Designing an antibody against a transposase

The starting design is an antibody Fv, a paired heavy and light variable domain, set against strands and loops of a transposase from the Bacteroidota/Chlorobiota group. Structures and outcomes here are all computed, so every ranking reflects a predicted interface and no measured affinity.

Target sequence: MFPSELMEYFEISKFELLCSLETRKEYWLIEFEEKNELPHGYSSLDYESKGFIGSKLIQDFPLRGKAVYLSINKRRWRHKQTGAIIKRDFTFIADGSKFTKELSDFLKDRG

Starting design: VH: EVQLQQSGTVLARPGTSVKMSCKASGYTSTDAIVHWVKQRPGQGLEWIGSIYTIPGLTNYKQKFKGKAKLTAVTSASTAYMEVNSLTNEDSAVYYCTRFELRYYKMYWGQGTLVTVSA VL: DIQMTQTTSSLSASLGDRVTIGCRASQDIGKKVNWYQQKPDGAVRLLIYYADFLESGVPSRFSGSGSGTHFSLTISNLEQEDIGTYFCHQDGLFRWTFGSGTKLEIK

Computed backbone of the complex, before any changes:
Amino acid sequence: MFPSELMEYFEISKFELLCSLETRKEYWLIEFEEKNELPHGYSSLDYESKGFIGSKLIQDFPLRGKAVYLSINKRRWRHKQTGAIIKRDFTFIADGSKFTKELSDFLKDRG
Amino acid sequence: EVQLQQSGTVLARPGTSVKMSCKASGYTSTDAIVHWVKQRPGQGLEWIGSIYTIPGLTNYKQKFKGKAKLTAVTSASTAYMEVNSLTNEDSAVYYCTRFELRYYKMYWGQGTLVTVSA
Amino acid sequence: DIQMTQTTSSLSASLGDRVTIGCRASQDIGKKVNWYQQKPDGAVRLLIYYADFLESGVPSRFSGSGSGTHFSLTISNLEQEDIGTYFCHQDGLFRWTFGSGTKLEIK
Repeated sequence: MFPSELMEYFEISKFELLCSLETRKEYWLIEFEEKNELPHGYSSLDYESKGFIGSKLIQDFPLRGKAVYLSINKRRWRHKQTGAIIKRDFTFIADGSKFTKELSDFLKDRG
Repeated sequence: EVQLQQSGTVLARPGTSVKMSCKASGYTSTDAIVHWVKQRPGQGLEWIGSIYTIPGLTNYKQKFKGKAKLTAVTSASTAYMEVNSLTNEDSAVYYCTRFELRYYKMYWGQGTLVTVSA
Repeated sequence: DIQMTQTTSSLSASLGDRVTIGCRASQDIGKKVNWYQQKPDGAVRLLIYYADFLESGVPSRFSGSGSGTHFSLTISNLEQEDIGTYFCHQDGLFRWTFGSGTKLEIK
């Protein structure tokens, strides 16, 4: 159902049915937080999580007839001594897009 | 680096509306999260609501639903808040904050003072 | 809604002191707590995010700690410019809640 990268690298931290004041339509809000599992080749002796201060909101395919919004909280890690930042990049998130890559590709094919 | 500039002081009559702005300058991204915060004189910070500039999704604290309206113009890196049916209780400083995905960082505006008097 | 409680409303300290400001959440929120400074002129800035990470450009004499329901902000080696009001903040996706604030004054 969700992109495989979401299921592999993230955990659901919130899953709610909400109603938009502006449209009066219900929608699903699903919050994902990246697991605190360092990318391959990096050690917890050297790196620590840099936490979260915000998220990216993207839209995916409808679930049970209602719009689905995914709140994606990506994690960064900081080298404890040098301050160097590492992160994962994900293919399901298109840069500057309000849609998952799969939904974006689907809409372009239909357009 | 990003800076937020909020619109100037407003003197308003009860029963009217005010629309204030929060413009981001610098090298900004198109998608951002903007929160609005109210502070009455001598009081703490109170969250009003938020807008994801893409896709324009808003969320409001219950007491501000129907009272405040959040909008954004992404091409201008500007968020707006309109507060309607003004009363003396709406006299406050209103702050915007903007989370920039490009920098993964939060910025605060300088505040907009709104004074409502007869 | 999650409530954020700051038990100390005001605090007076001397230059060079170490002060600690507490904050409690009404339920377990992990580390989703930020700390803000409001200067006397009204300017607000983020100091600490995710309970214990220092925001860029903030002096290292500021530090945060805590997880779950109990959180604290510590200011070491207090300076004149640290006068202001300090707010804890529950950073929720669609719901923000602030503590009532702790006003810090220099004797």

Residues are numbered sequentially along each chain, without an antibody scheme. Heavy CDR-H2 lies over target Y27, L57 and Y69. CDR-H3 and light CDR-L2 flank the target loop from K50 to S55, while CDR-L3 rests on target L18, L29 and E31. Salt bridges join heavy D31 to target K56, and light K32 to target E31 and E33.

1. We begin with heavy I54E and light F94K, and predicted affinity decreases sharply. Heavy I54 lay against target K98, and light F94 against target L18 and L29. The variant has no reliable pose, so we can only suspect that charges substitute poorly for these greasy side chains.

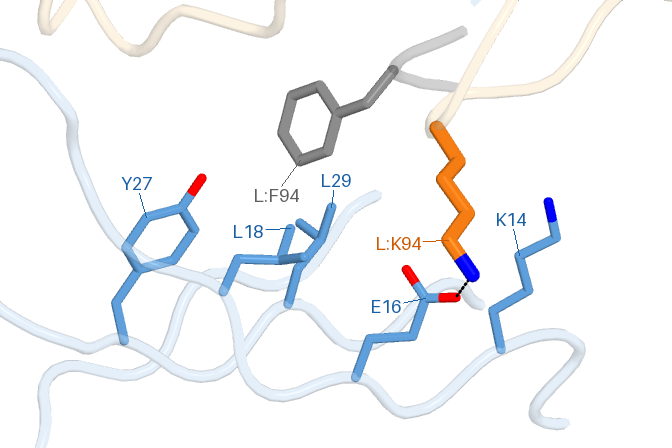
Light F94K near target L18 and L29, with the old side chain gray, the new one orange and target residues blue. Throughout, dashed lines are the polar contacts of just the one model drawn; the text goes by what most predictions agree on, which may be fewer bonds.

2. Heavy Y52I with light Y50S ranks far lower. The heavy tyrosine hydrogen-bonded to target S55 and touched target L57; the light one covered target G51 and F52. Both rings are gone, but with no dependable pose we cannot apportion the damage.

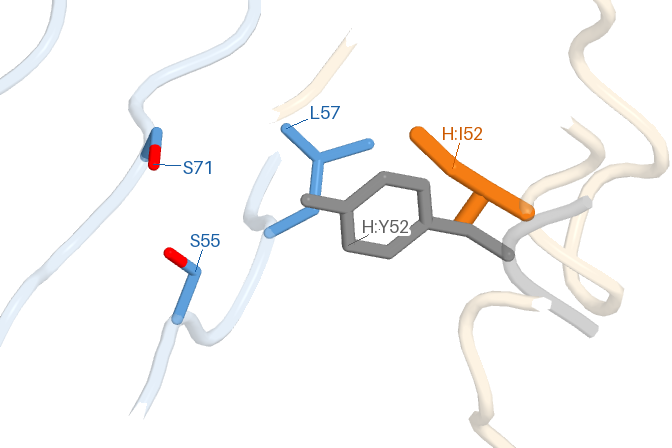
Heavy Y52I with target S55, L57 and S71.

3. With heavy L57I and light L93D, predicted affinity increases. The isoleucine keeps target L57 and Y69 but leaves Y27. Light 93 trades contact with target L29, E31 and S71 for a backbone hydrogen bond to K14. Other contacts fade too, so the gain is hard to explain. This becomes the best design so far.

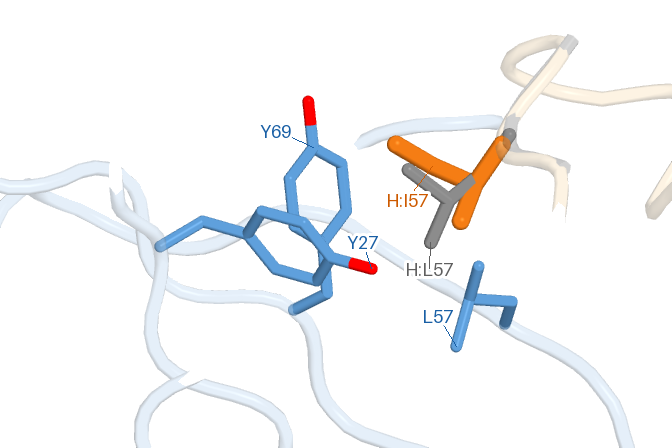
Heavy L57I with target Y27, L57 and Y69.

4. Heavy I33H plus heavy L101F ranks higher, and we carry both forward. Heavy I33 only grazed target S55, and the histidine finds no lasting partner. The larger ring at heavy 101 extends its contact from target K56 to S55 and K74, and heavy F99 also reaches S55. Broader packing may help, though neither replacement is tested alone.

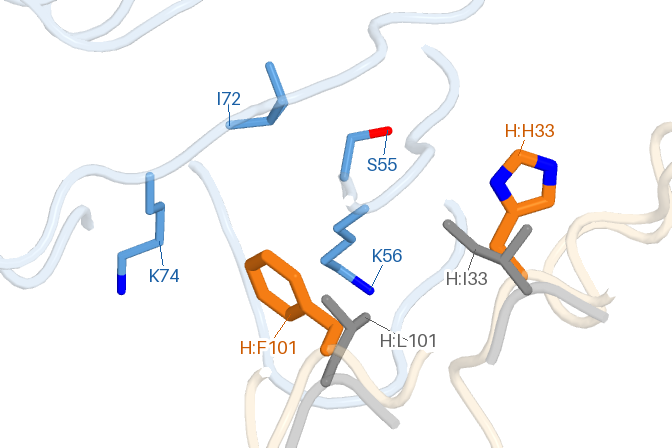
Heavy L101F and I33H with target S55, K56 and K74.

5. Heavy Y104S and light R95P bring a large decrease in predicted affinity. The tyrosine lay on target F52, I53 and R76 and hydrogen-bonded to the I53 backbone; serine retains only R76. Proline gives up the arginine's salt bridge to target E16. Both losses plausibly count.

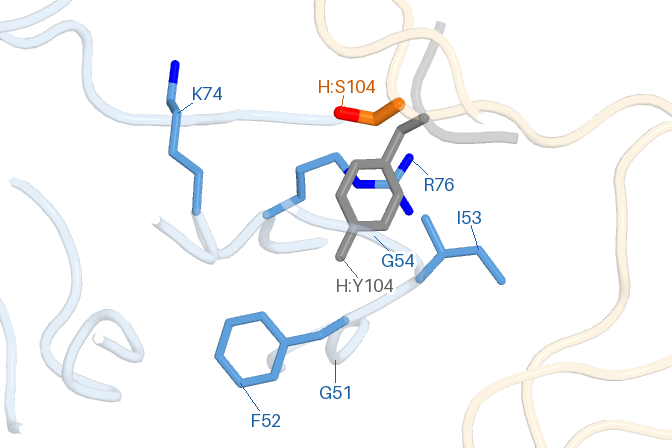
Heavy Y104S with target F52, I53 and R76.

6. Heavy Y104F with light F94D ranks lower. Phenylalanine at heavy 104 keeps only target R76, suggesting that the hydroxyl holds the ring against the loop. Light F94 had spread over target K14, F15, E16, L29 and E31; aspartate instead puts a negative charge beside E31, and light R95 loses its salt bridge.

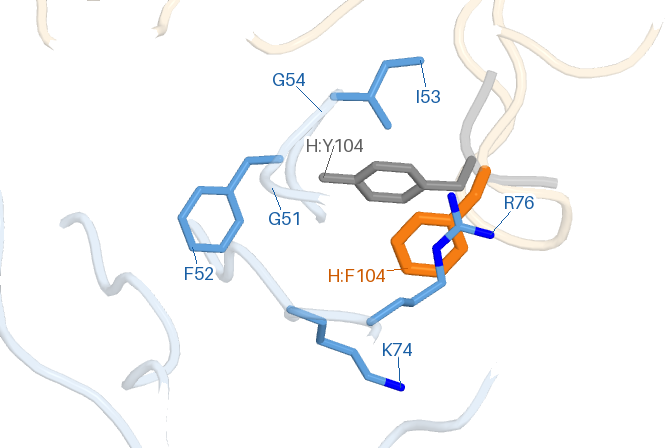
Heavy Y104F with target F52, I53 and R76.

7. Under heavy I57L and heavy F101I, predicted affinity increases, giving a new best design so far. The restored leucine touches target Y27, L57 and Y69, as the isoleucine by now also did, while heavy I101 makes no steady contact. The gain may come indirectly: light L46 meets target I53, light Y50 hydrogen-bonds to target E33, and light D91 forms a salt bridge with target K14.

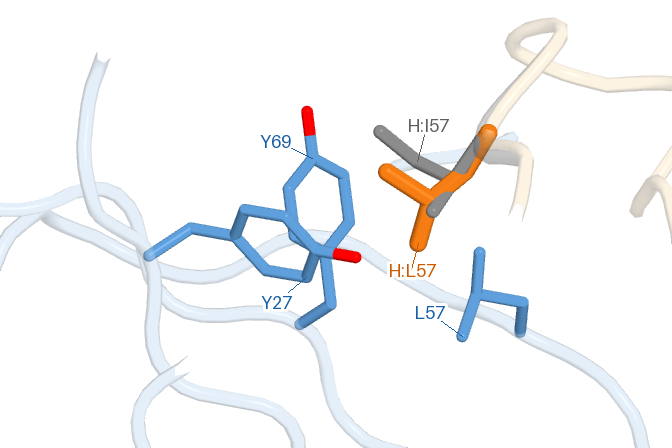
Heavy I57L with target Y27, L57 and Y69.

8. Light G92P and light F94L together rank lower. Proline, like glycine, only brushes target K14. Leucine shrinks the ring's wide footprint to target L29, and light K32 loses its bonds to target S13 and E31. Reduced coverage is a likely cause, though proline may also constrain the loop.

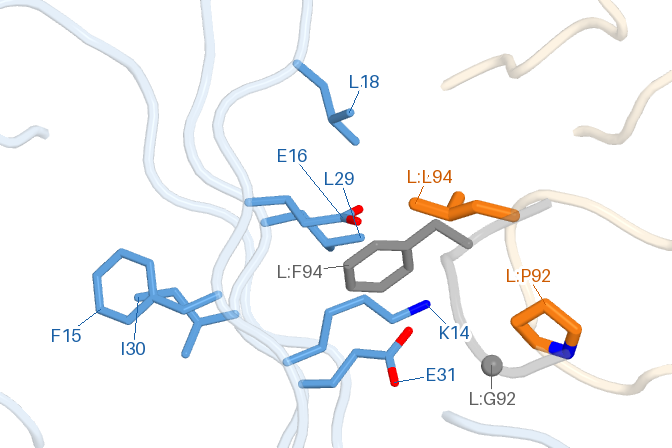
Light F94L and G92P with target K14, L29 and E31.

9. Light Y50H with light F94Y ranks much lower. Histidine keeps target G51 but loses F52 and the hydrogen bond to E33. Tyrosine at light 94 merely skims the strands that phenylalanine covered, perhaps because its hydroxyl does not fit there.

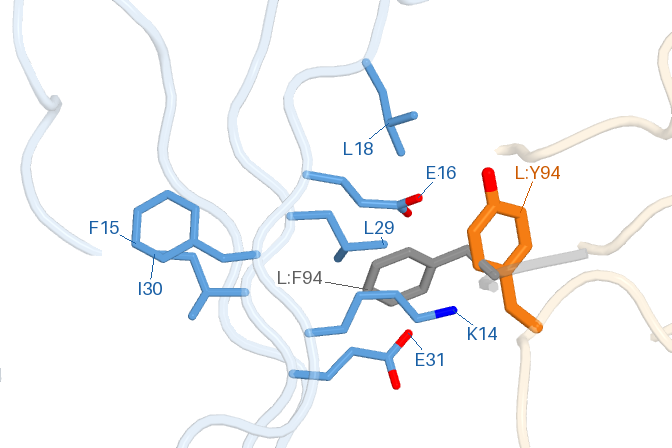
Light F94Y with target K14, E16, L29 and E31.

10. For light D91Y and light D93L, predicted affinity decreases. Both new residues hydrogen-bond to target K14 through their backbones, and the tyrosine also bonds to the target F52 backbone. However, the D91 salt bridge to K14 disappears, as does the bond from light Y50 to target E33. Negative charge seems useful near this lysine.

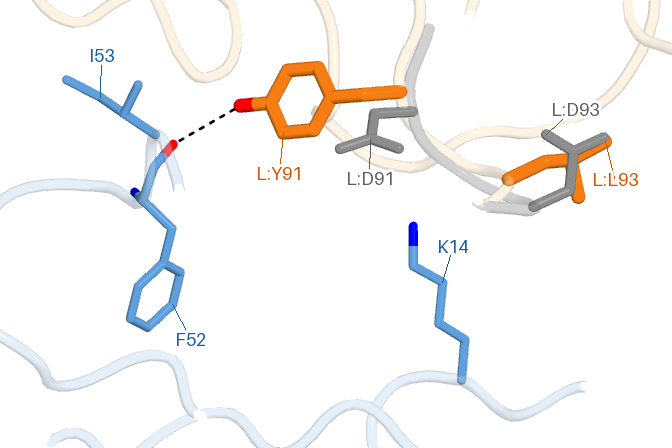
Light D91Y and D93L with target K14, F52 and I53.

11. Light Y49R and light D91G leave the variant ranked far lower. The framework tyrosine covered target G51, F52 and I53 and hydrogen-bonded to R76, while the aspartate paired with target K14. Arginine might be repelled by R76, but no trustworthy pose emerges to check this.

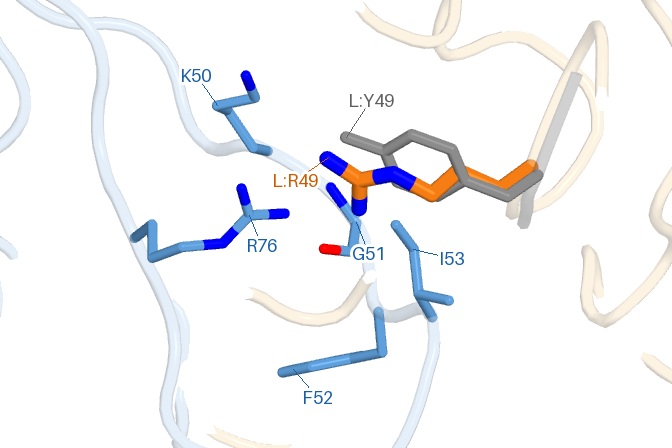
Light Y49R, laid onto the earlier design's pose, with target G51, F52, I53 and R76.

12. Light Y49S with light F53I ranks lower. Serine no longer holds the target loop, and isoleucine keeps target K50 but loses G51. Hydrogen bonds from heavy Y104 and light Y50 also vanish, suggesting that these aromatic residues support one another.

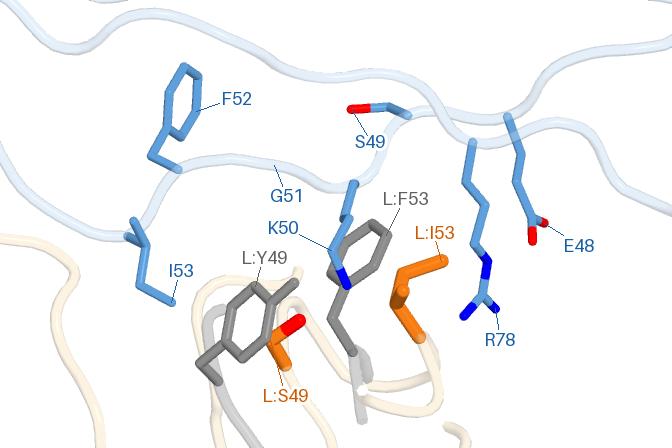
Light Y49S and F53I with target K50, G51, F52 and I53.

13. Predicted affinity decreases greatly with heavy Y52F and light F94Y. Without its hydroxyl, heavy 52 still touches target L57 but cannot hydrogen-bond to S55 and S71. Light Y94 contacts only target L18 and L29, and light K32 loses its bridge to target E31. New heavy-chain bonds to target E22 and Y27 evidently do not compensate.

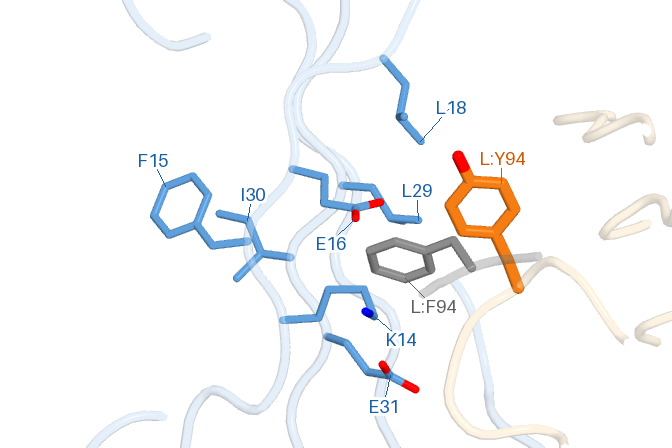
Light F94Y with target L18, L29 and E31.

14. Light F94L paired with light R95S ranks far lower. Leucine reaches just target K14 and L18, and serine loses the salt bridge to target E16. CDR-L3 thus gives up both packing and charge pairing, which probably loosens its hold on these strands.

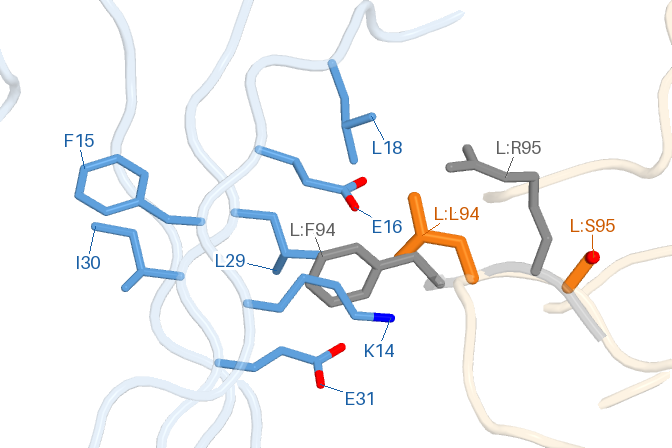
Light F94L and R95S with target K14, E16 and L18.

15. With heavy Y52D and light R95F, predicted affinity decreases steeply. The aspartate abandons the tyrosine's partners for a salt bridge to target K98, while phenylalanine loses target E16. The pose shifts, and heavy L57 leaves target Y27 and L57. The new charge pair appears a poor exchange.

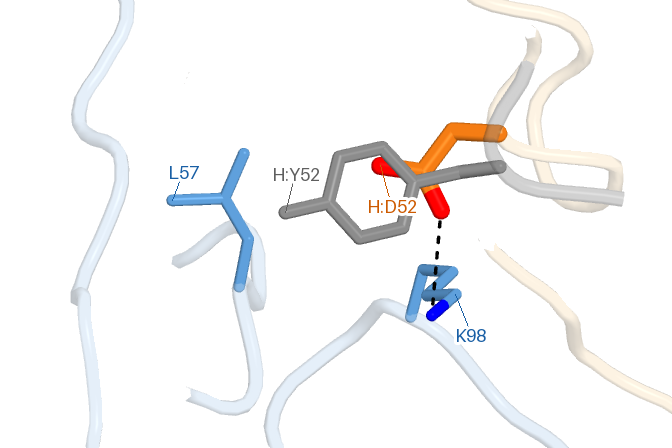
Heavy Y52D, with the old binder laid onto the new pose, beside target L57 and K98.

16. Heavy L57F and light Y49E rank much lower. Phenylalanine touches the same target residues as leucine. Glutamate forms salt bridges with target K50 and R76 but no longer covers G51, F52 and I53, and the pose moves. This loop seems to need a ring more than a matching charge.

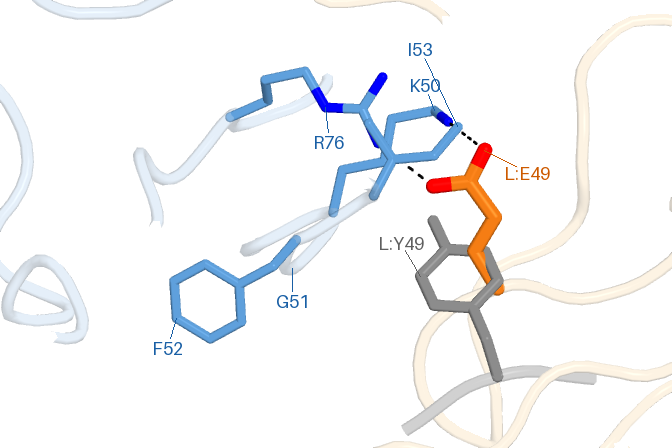
Light Y49E with target K50, F52, I53 and R76.

17. Heavy Y104E with light F53A produces a large decrease in predicted affinity. Glutamate leaves target F52, I53 and R76 to pair with K74 and K87, and alanine retains only target K50. Again, salt bridges apparently cannot make up for lost aromatic packing.

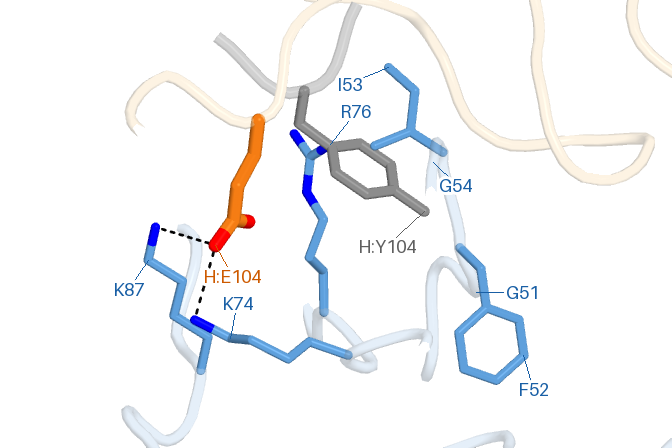
Heavy Y104E with target F52, I53, K74 and K87.

The best design overall is variant 7, which carries heavy I33H, heavy L101I and light L93D relative to the start. It ranks far higher than the starting design, and its interface is predicted with confidence.

Final design: VH: EVQLQQSGTVLARPGTSVKMSCKASGYTSTDAHVHWVKQRPGQGLEWIGSIYTIPGLTNYKQKFKGKAKLTAVTSASTAYMEVNSLTNEDSAVYYCTRFEIRYYKMYWGQGTLVTVSA VL: DIQMTQTTSSLSASLGDRVTIGCRASQDIGKKVNWYQQKPDGAVRLLIYYADFLESGVPSRFSGSGSGTHFSLTISNLEQEDIGTYFCHQDGDFRWTFGSGTKLEIK

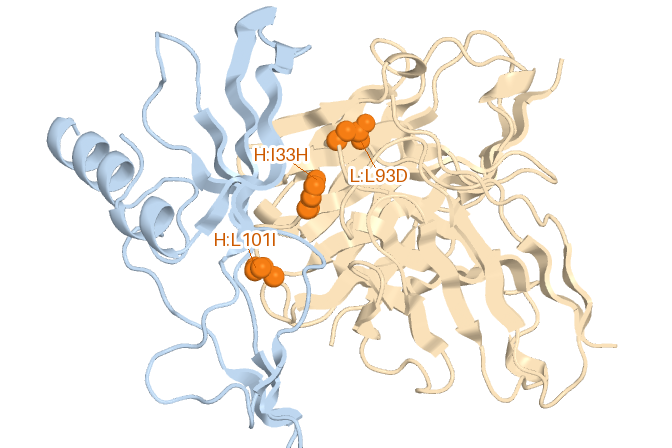
The final complex, with the target pale blue, the binder pale orange and side chains that differ from the start as orange spheres.

So what does this target want? Replacements came in pairs, so single-position preferences remain inferences. The predictions favor aromatic rings around target K50 to I53: tyrosines at heavy 104, light 49 and light 50, each also making a hydrogen bond, and phenylalanine at light 53. They favor tyrosine at heavy 52 for target S55 and S71, and leucine or isoleucine at heavy 57 for target Y27, L57 and Y69. On the strands, they favor phenylalanine at light 94, flanked by light D91 for target K14 and light R95 for target E16, with light K32 facing target E31 and E33. Heavy 33 and 101 need no steady contact. The predictions argue against shrinking or charging the interface rings, removing the tyrosine hydroxyls, adding a hydroxyl at light 94, or giving up the CDR-L3 salt bridges.